Editing a minibinder against a Parcubacteria phosphoribulokinase/uridine kinase domain-containing protein

Target sequence: MDFQDIKFPATLEVTEQTIDISGISDSQKRHYFDFAAEISVFYALQKKPRALVGVCGAAGSGKSVLAEITKYVIRQMGAPFRFEHITLDAFHYTNSYLISHALKDFKGRSDTYDVEKFVDCLKKFKGGEAILFPAYSRKIHEPVESTISIQEEHVLLLVEGQWLLRATGGWGELRKLFDIMYYIDSDADKVRSGVIERHIAGGRNREDAIRQFEKNDLLNYIEITKDSVRADKTLPAYYNL

Starting binder, 78 residues: MSSYSAEETEEMFLKVLSQFLEITGGNLDGDDEIQEELFIKIARKLLKESGGDDEDNEEETKTLLYLFRIYKIKAKEQ

Predicted structure:
């Protein structure tokens, strides 16, 4: 197989949303291949049936796109393992729960996730158990339970989320579970513009989208940037490739 | 999974690759099936010379072959 034989689709499906990737550059394609190759080599050398790889980064850093592109690339490399993508977003409390606890306006903050369930699922995965992971639907803005079945012995699991490197609370157990932890370094201006446009696409007018960003998403970005434990490696955001 | 360590696998990969490149004159553009058959033959030979049981060495050969596929793609991306 030649590098030019690796095919990238025009679109991806990520959390039931269609994302146009027809315009990715050769530099971006090389980055995605290099990432897929690095974690594949790690899997091959660790001599264990399961591996757990983490990708931490702020909202809008491209974590989920990286994970889904990686799935596509790894399939074409003839991997002798199942590759699967799990998102931390799937471990949000339900909207009903968030509303009843006055947390709905803070969706995405570290206390809006069921971290105990998340840690427990990852421990079971690392222990070799068959396990059902939830997925996340952006169509209904809710987790969808029992969606992703992991029954295989040989699995590389890529887990991405904002809070994977948080040191305190129930999050502090995560770092030791991950075999490799990556962090995507995000430009503050790009996080701002990307998150605001996402809120507008979600139905907010621009003034409300800015207010929501400033009262919630900005504070999360600051906390992630300042209060995360060290990753094994930093990746550039996709727009710096 | 074979019983070889990460370090042993890396060392063996480089040995097999070195002989592959010597035989092919550094050519990675040949037919994939033919090149992989050659790589497998070299890997089996060198693993047999270093010891280990046949089942363990067959698992290690699969690992080495996967690493070779990744190497070829990286080498051709330039």
């Amino acid at each position: 197989m030649d590098f030019q034989d690796i095919k990238f689709p025009a679109t991806l499906e990520v959390t039931e949303q269609t994302i146009d990737i027809s315009g990715i550059s050769d530099s971006q394609k090389r980055h995605y291949f290099d990432f897929a190759a690095e974690i594949s080599v790690f899997y091959a050398l660790q001599k264990k049936p399961r591996a757990l790889v983490g990708v931490c980064g702020a909202a809008g850093s491209g974590k989920s796109v990286l994970a889904e592109i990686t799935k596509y690339v790894i399939r074409q490399m003839g991997a002798p393992f199942r590759f699967e993508h799990i998102t931390l977003d799937a471990f949000h409390y339900t909207n009903s729960y968030l509303i009843s606890h006055a947390l709905k306006d803070f969706k995405g903050r570290s206390d809006t996730y069921d971290v105990e369930k998340f840690v427990d699922c990852l421990k079971k995965f690392k222990g070799g158990e068959a396990i059902l992971f939830p997925a996340y639907s952006r169509k209904i803005h809710e987790p969808v339970e029992s969606t992703i079945s992991i029954q295989e012995e040989h699995v590389l699991l890529l887990v991405e989320g904002q809070w994977l490197l948080r040191a305190t609370g129930g999050w502090g157990e995560l770092r030791k579970l991950f075999d490799i932890m990556y962090y995507i370094d995000s430009d503050a201006d790009k996080v701002r513009s990307g998150v605001i446009e996402r809120h507008i696409a979600g139905g907010r007018n621009r003034e409300d989208a800015i207010r929501q960003f400033e009262k919630n998403d900005l504070l999360n970005y600051i906390e992630i940037t300042k209060d995360s434990v060290r990753a094994d490696k930093t990746l550039p955001a996709y727009y710096n490739l | 999974m074979s019983s070889y360590s990460a370090e042993e696998t890396e060392e063996m990969f480089l040995k097999v690759l070195s002989q592959f490149l010597e035989i092919t004159g550094g050519n990675l553009d040949g037919d994939d099936e033919i090149q992989e058959e050659l790589f497998i033959k070299i890997a089996r030979k060198l693993l047999k010379e270093s010891g280990g049981d046949d089942e363990d060495n067959e698992e290690e050969t699969k690992t080495l072959l996967y690493l070779f596929r990744i190497y070829k793609i990286k080498a051709k991306e330039q």

Every structure and every change in binding here comes from prediction, not measurement.

The first variant makes the edits M1S, A6G, K72R and I73V in the starting binder. The binder's Met1 lies against target Tyr43, Lys47 and Lys48, and its Ala6 against Leu45. In its third helix, Lys72 grazes target Met1, while Ile73 rests on Met1, Phe3 and Phe33. The predicted interaction gains strength, and this variant becomes the parent, the best design so far and the base for further edits. Ser1 and Gly6 contribute little contact, and Arg72 still only grazes the target. Val73 adds target Asp2 and Met77 to its neighbours, and binder Arg69 now hydrogen-bonds to that methionine's backbone. A closer fit of this helix may explain the gain, though no edit is isolated.

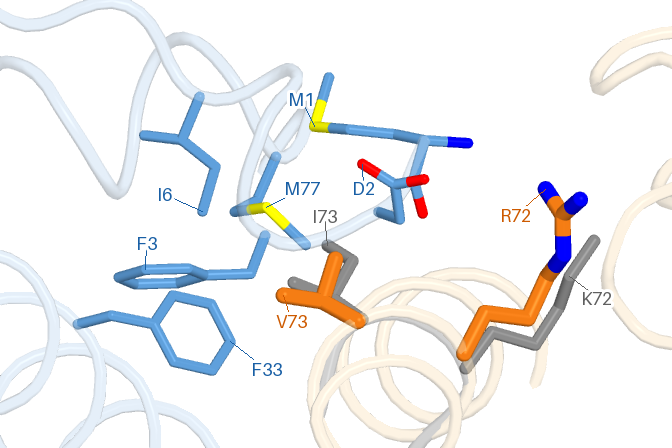
I73V and K72R near target Met1, Phe3, Phe33 and Met77, with old side chains gray, new ones orange and target residues blue. Each close-up shows one of several predicted models, with close polar atoms joined by dashes; the text goes by what most predictions agree on, which may be fewer bonds.

Next the binder receives T9D, R69E and K76L. Its Thr9 sits against target Leu45 and hydrogen-bonds to Lys47. Arg69 bonds to the target backbone at Met77 and Gly78, and Lys76 to the backbone at Met1. The predicted outcome is a steep decline, with no reliable placement of the binder. Neither glutamate nor leucine has a side chain that can donate those backbone hydrogen bonds, a plausible cause.

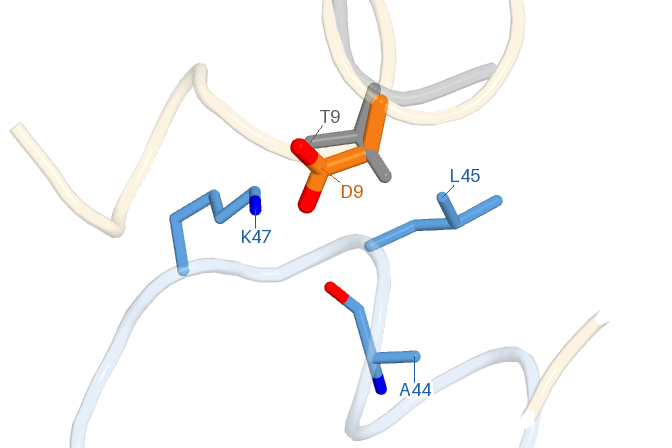
T9D near target Ala44, Leu45 and Lys47, with the variant laid onto the parent's pose.

S2V, E59H, E60S and I70V follow. Binder Ser2 brushes target Lys47, Glu59 brushes His154, and Glu60 forms a salt bridge with Lys47. Ile70 lightly meets Phe33, Ala37, Ser40, Val41 and Met77. Predicted affinity is about unchanged, and the parent stays. Val2 and Ser60 make no lasting contact and Thr9 lets go of Lys47, but His59 settles against target His154 and Val70 against Val41. These gains may offset the losses, so the salt bridge appears dispensable in this combination.

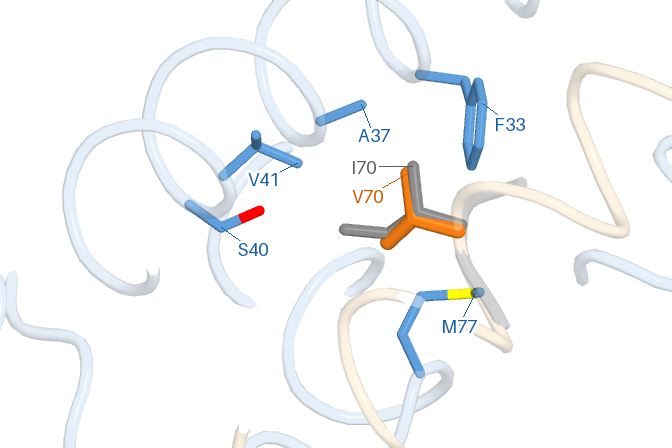
I70V among target Phe33, Ala37, Ser40, Val41 and Met77.

Another variant carries K15R and K62A. Binder Lys15 has no stable partner on the target, and Lys62 only skims Pro80. The modelled interaction keeps roughly the strength of the parent, which is retained. Arg15 remains off the interface and Ala62 still skims Pro80, suggesting that neither lysine matters much here.

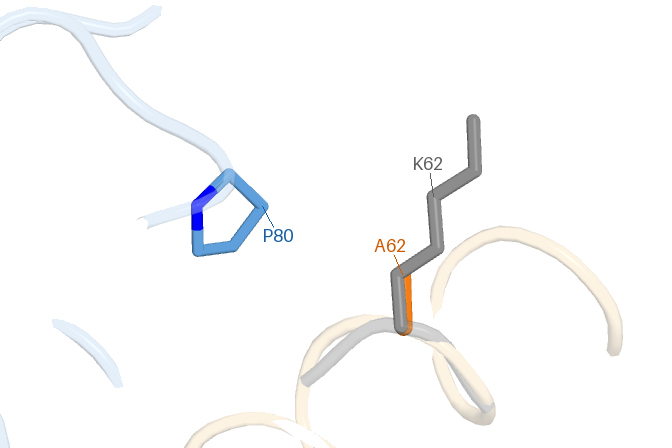
K62A beside target Pro80.

The parent then takes K62Q, T63S, I70L and K76N. Binder Lys62 is near target Pro80, Thr63 rests on Ala44, Ile70 loosely faces the surface around Ala37, and Lys76 bonds to the Met1 backbone. Computed binding declines sharply. Gln62 and Ser63 lose touch with the target, and Asn76 stays against Asp2 without the hydrogen bond. Leu70 does fit against Phe33, Ala37 and Met77, but binder Lys74 leaves Phe33. Losing the threonine methyl and the lysine's reach may outweigh the leucine's contacts.

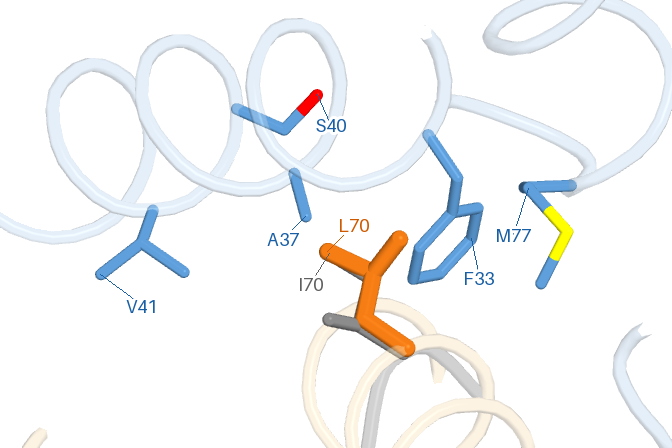
I70L facing target Phe33, Ala37, Val41 and Met77.

S5Q and T9E alter the binder's N-terminal region, where Ser5 grazes target Lys47 and Thr9 contacts Leu45 and Lys47. Expected affinity is reduced, and the edits are dropped. Gln5 brushes Leu45, Gln46 and Lys47, while Glu9 keeps the threonine's neighbours and forms a salt bridge with Lys47. The contacts do not readily explain the loss, although an exposed salt bridge may barely repay the cost of shedding water.

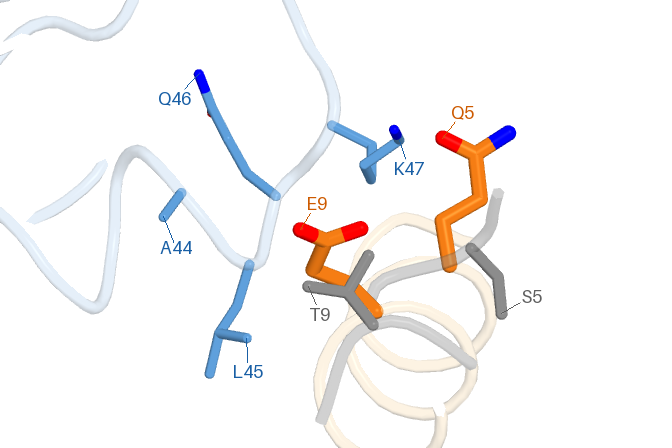
T9E and S5Q near target Leu45, Gln46 and Lys47.

The next edits are S2N, E10Y and E60K. Binder Ser2 and Glu10 make glancing contact with target Lys47 and Leu45 respectively, and Glu60 pairs with Lys47. The predicted interaction is far weaker than the parent's. Asn2 reaches Lys48 and Tyr10 lies on Leu45, but Lys60 finds no partner and Thr9 loses Lys47. Since serine at binder position 60 was tolerated, placing a positive charge near the target's lysine is a likelier culprit than the missing bridge alone.

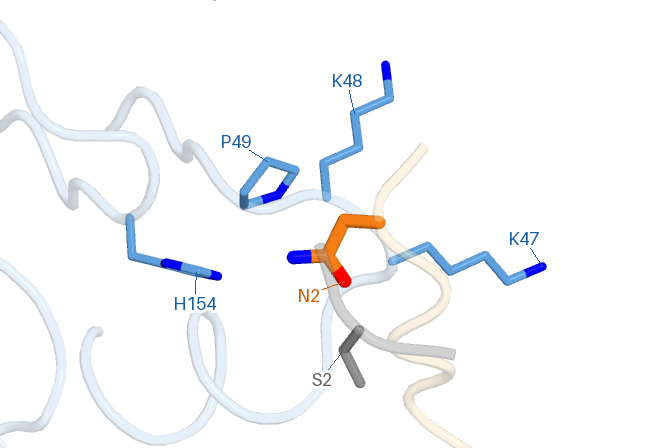
S2N near target Lys47, Lys48 and Pro49, with the parent laid onto the variant's pose.

E60D, V73T and K74I come together. Binder Glu60 bridges to target Lys47, Val73 sits among Met1, Asp2, Phe3, Phe33 and Met77, and Lys74 leans on Phe33 while pairing with Asp34. The computed outcome is a large decline. The shorter Asp60 no longer reaches Lys47, and Ile74 keeps Phe33 but cannot pair with Asp34. Thr73 bonds to the target's Met1 backbone and loses Met77. Giving up both salt bridges while bringing a hydroxyl to a largely nonpolar patch probably costs more than that bond returns.

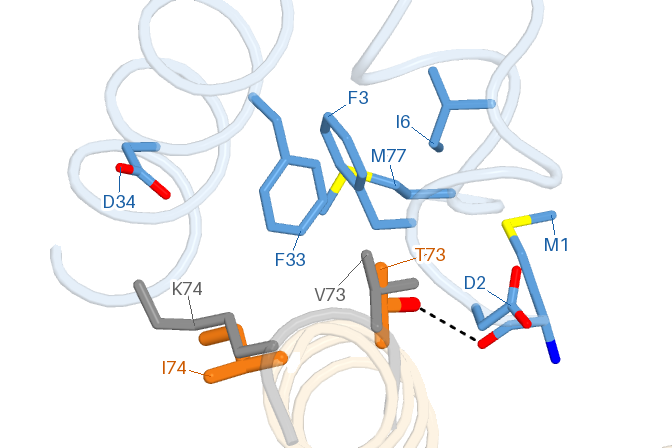
V73T and K74I near target Met1, Phe3, Phe33 and Asp34.

T63A, Y66H and I70Y all fall on the binder's third helix. Thr63 contacts target Ala44, Tyr66 hydrogen-bonds to Ser40 and covers the stretch from Met77 to Phe81, and Ile70 lies near Ala37 and Val41. Predicted affinity is greatly reduced, and no convincing complex emerges. Tyrosine may be too bulky against the target helix, while alanine and histidine offer less nonpolar surface, but these effects cannot be separated.

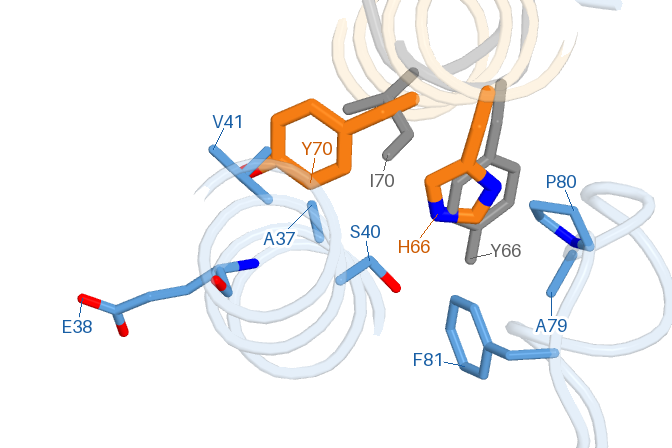
Y66H and I70Y near target Ala37, Ser40, Val41 and Pro80, with the variant laid onto the parent's pose.

S5T and E77M lie at opposite ends of the binder. Ser5 skims target Lys47, and Glu77 forms a salt bridge with Arg30 but also sits close to the like-charged Asp34. The modelled interaction gains strength, making this variant the parent. Thr5 still only skims Lys47. The binder's new Met77 lies against target Arg30 and Phe33, and its backbone hydrogen-bonds to Arg30. Trading charge repulsion for nonpolar contact is the likely benefit, even at the price of a salt bridge.

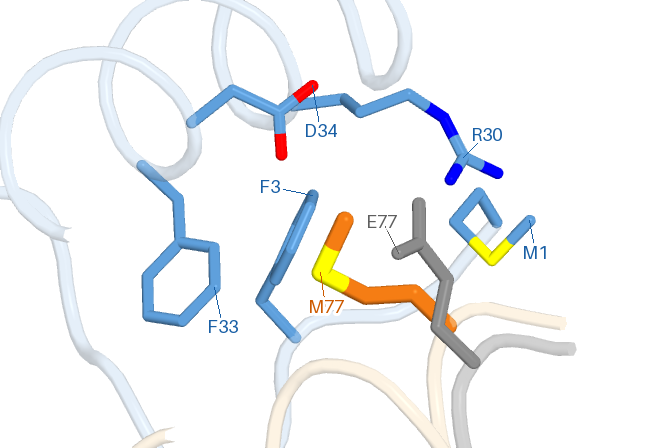
E77M near target Arg30, Phe33 and Asp34.

The binder now receives Y66L, R69N and V73Y. Its Tyr66 bonds to target Ser40 and spans Met77 to Phe81, Arg69 bonds to the backbone of target Met77, and Val73 touches Ile6 and Phe33. The predicted outcome is an improvement, and all three edits pass into the parent. Leu66 gives up Ser40 but stays on target Met77, Ala79 and Pro80. Asn69 preserves the backbone bond with a shorter side chain. Tyr73 spreads across target Phe3, Asp5, Ile6, Phe33, Gln76 and Met77 and bonds to the Gln76 backbone. Binder Gly30, Asp31 and Asp32 also form hydrogen bonds with the backbone of the target's N-terminus. The large ring may fill the patch and help hold that terminus in place, though credit is shared.

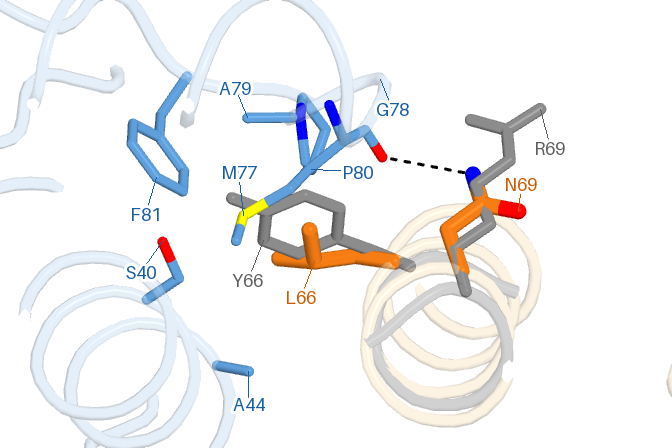
Y66L and R69N near target Ser40, Met77, Ala79 and Pro80.

D31R, L67I, N69L and Y73M are applied next. Binder Asp31 and Asn69 bond to the target backbone at Met1 and Met77 respectively, Leu67 covers Val41 and Ala44, and Tyr73 fills the patch around Phe33. Computed affinity is much reduced. Arg31 disengages, Ile67 keeps only Ala44, Leu69 shifts to Phe3, and Met73 touches just Gln4 and Phe33. The backbone pairing with the target's N-terminus also disappears. Nonpolar replacements at binder positions 69 and 73 seem poor substitutes for groups that both pack and hydrogen-bond.

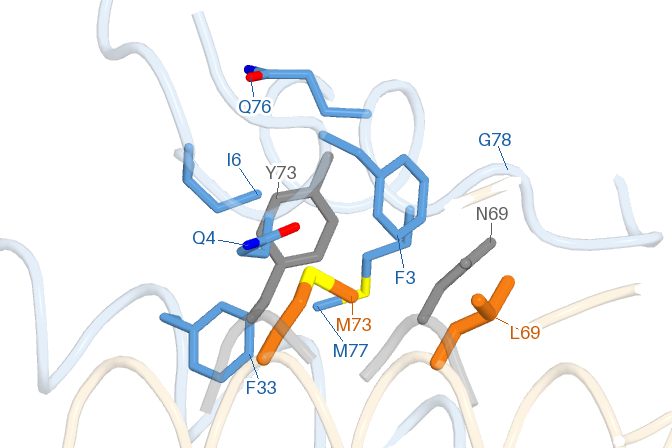
Y73M and N69L near target Phe3, Gln4, Phe33 and Met77.

T5S and Y73V restore earlier residues. Binder Thr5 grazes target Lys47, while Tyr73 reaches from Phe3 to Gln76. The predicted interaction loses strength against the parent. Ser5 behaves like the threonine, but Val73 retains only Ile6 and Phe33, and the hydrogen bonds from binder residues 30 to 32 vanish. This supports the inference that the tyrosine helps organize the target's N-terminus.

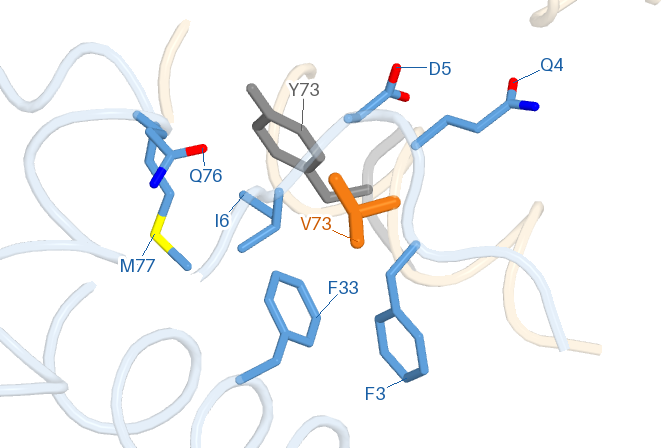
Y73V among target Phe3, Ile6, Phe33, Gln76 and Met77.

Y73V is next combined with G6S and M77Q. Binder Gly6 lies close to target Leu45 and Lys47, Tyr73 occupies its broad patch, and the binder's Met77 rests on Lys29, Arg30 and Phe33. Modelled binding declines severely, leaving no dependable bound arrangement. Removing the ring and making the methionine polar may uncover Phe33 from both sides, although Ser6 could also contribute.

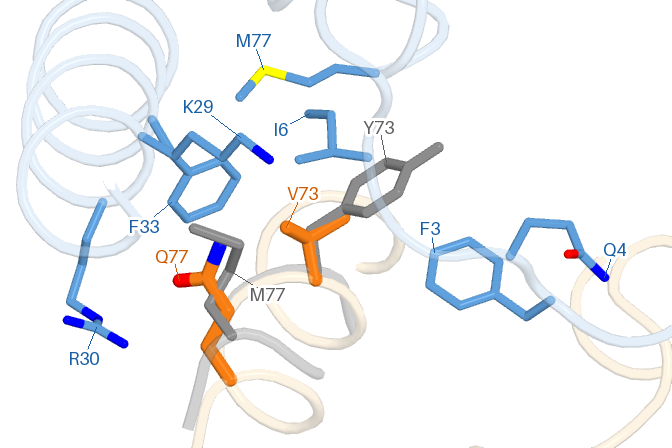
Y73V and M77Q near target Phe3, Arg30 and Phe33, with the variant laid onto the parent's pose.

G30N and E60L change separate sites. Binder Gly30 pairs backbone to backbone with target Phe3, and Glu60 bridges to Lys47. Expected affinity is greatly reduced, so the parent stands. Asn30 makes no lasting contact, Leu60 only brushes Lys47, and Thr9 loses its hydrogen bond to that lysine. The binder loop may need glycine's flexibility to meet the target backbone, and leucine offers the lysine no polar partner.

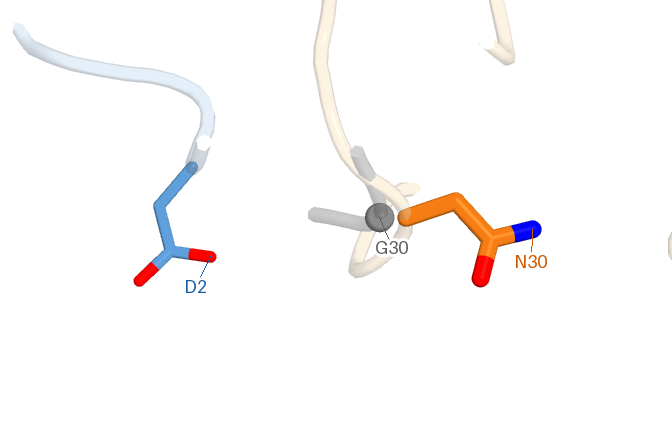
G30N near target Asp2.

The best design overall is the one produced by Y66L, R69N and V73Y, which also retains M1S, S5T, A6G, K72R and E77M. It is predicted to bind far better than the start, with a confidently modelled interface.

Final sequence: SSSYTGEETEEMFLKVLSQFLEITGGNLDGDDEIQEELFIKIARKLLKESGGDDEDNEEETKTLLLLFNIYRYKAKMQ

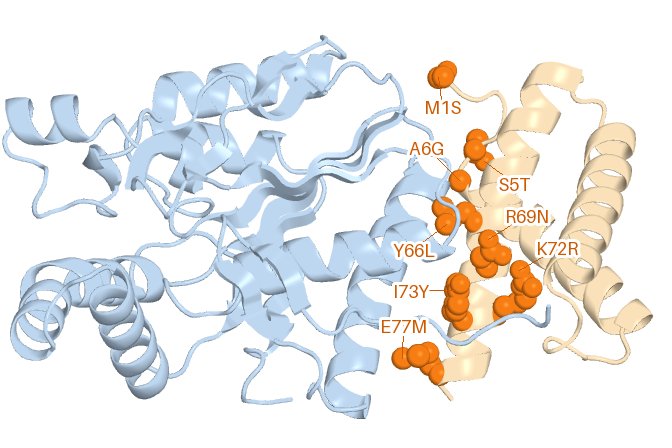
The whole final complex, with the target pale blue, the binder pale orange and side chains that differ from the start as orange spheres.

Against this target, the predictions favor an interface carried mainly by the binder's third helix. Binder position 73 suits a tyrosine that covers the target's Phe3, Ile6 and Phe33 patch and bonds to the Gln76 backbone. Position 77 suits methionine beside target Arg30 and Phe33. Thr63, Leu66, Leu67 and Ile70 supply moderate-sized packing surfaces along target Ala37, Val41, Ala44 and Pro80. Position 69 favors a hydrogen-bond donor for the backbone of target Met77, and Lys76 pairs with target Asp5.

At the edges, the predictions favor binder Gly30, Asp31 and Asp32 along the target's N-terminal backbone, and Thr9 and Glu60 around target Lys47, although serine at 60 was tolerated in one combination. Most edits were tested in groups, so the cautions are provisional. Avoid acidic residues at binder position 9, positive charge at 60, a bulky ring at 70, shrinking the tyrosine at 73, and replacing the glycine at 30.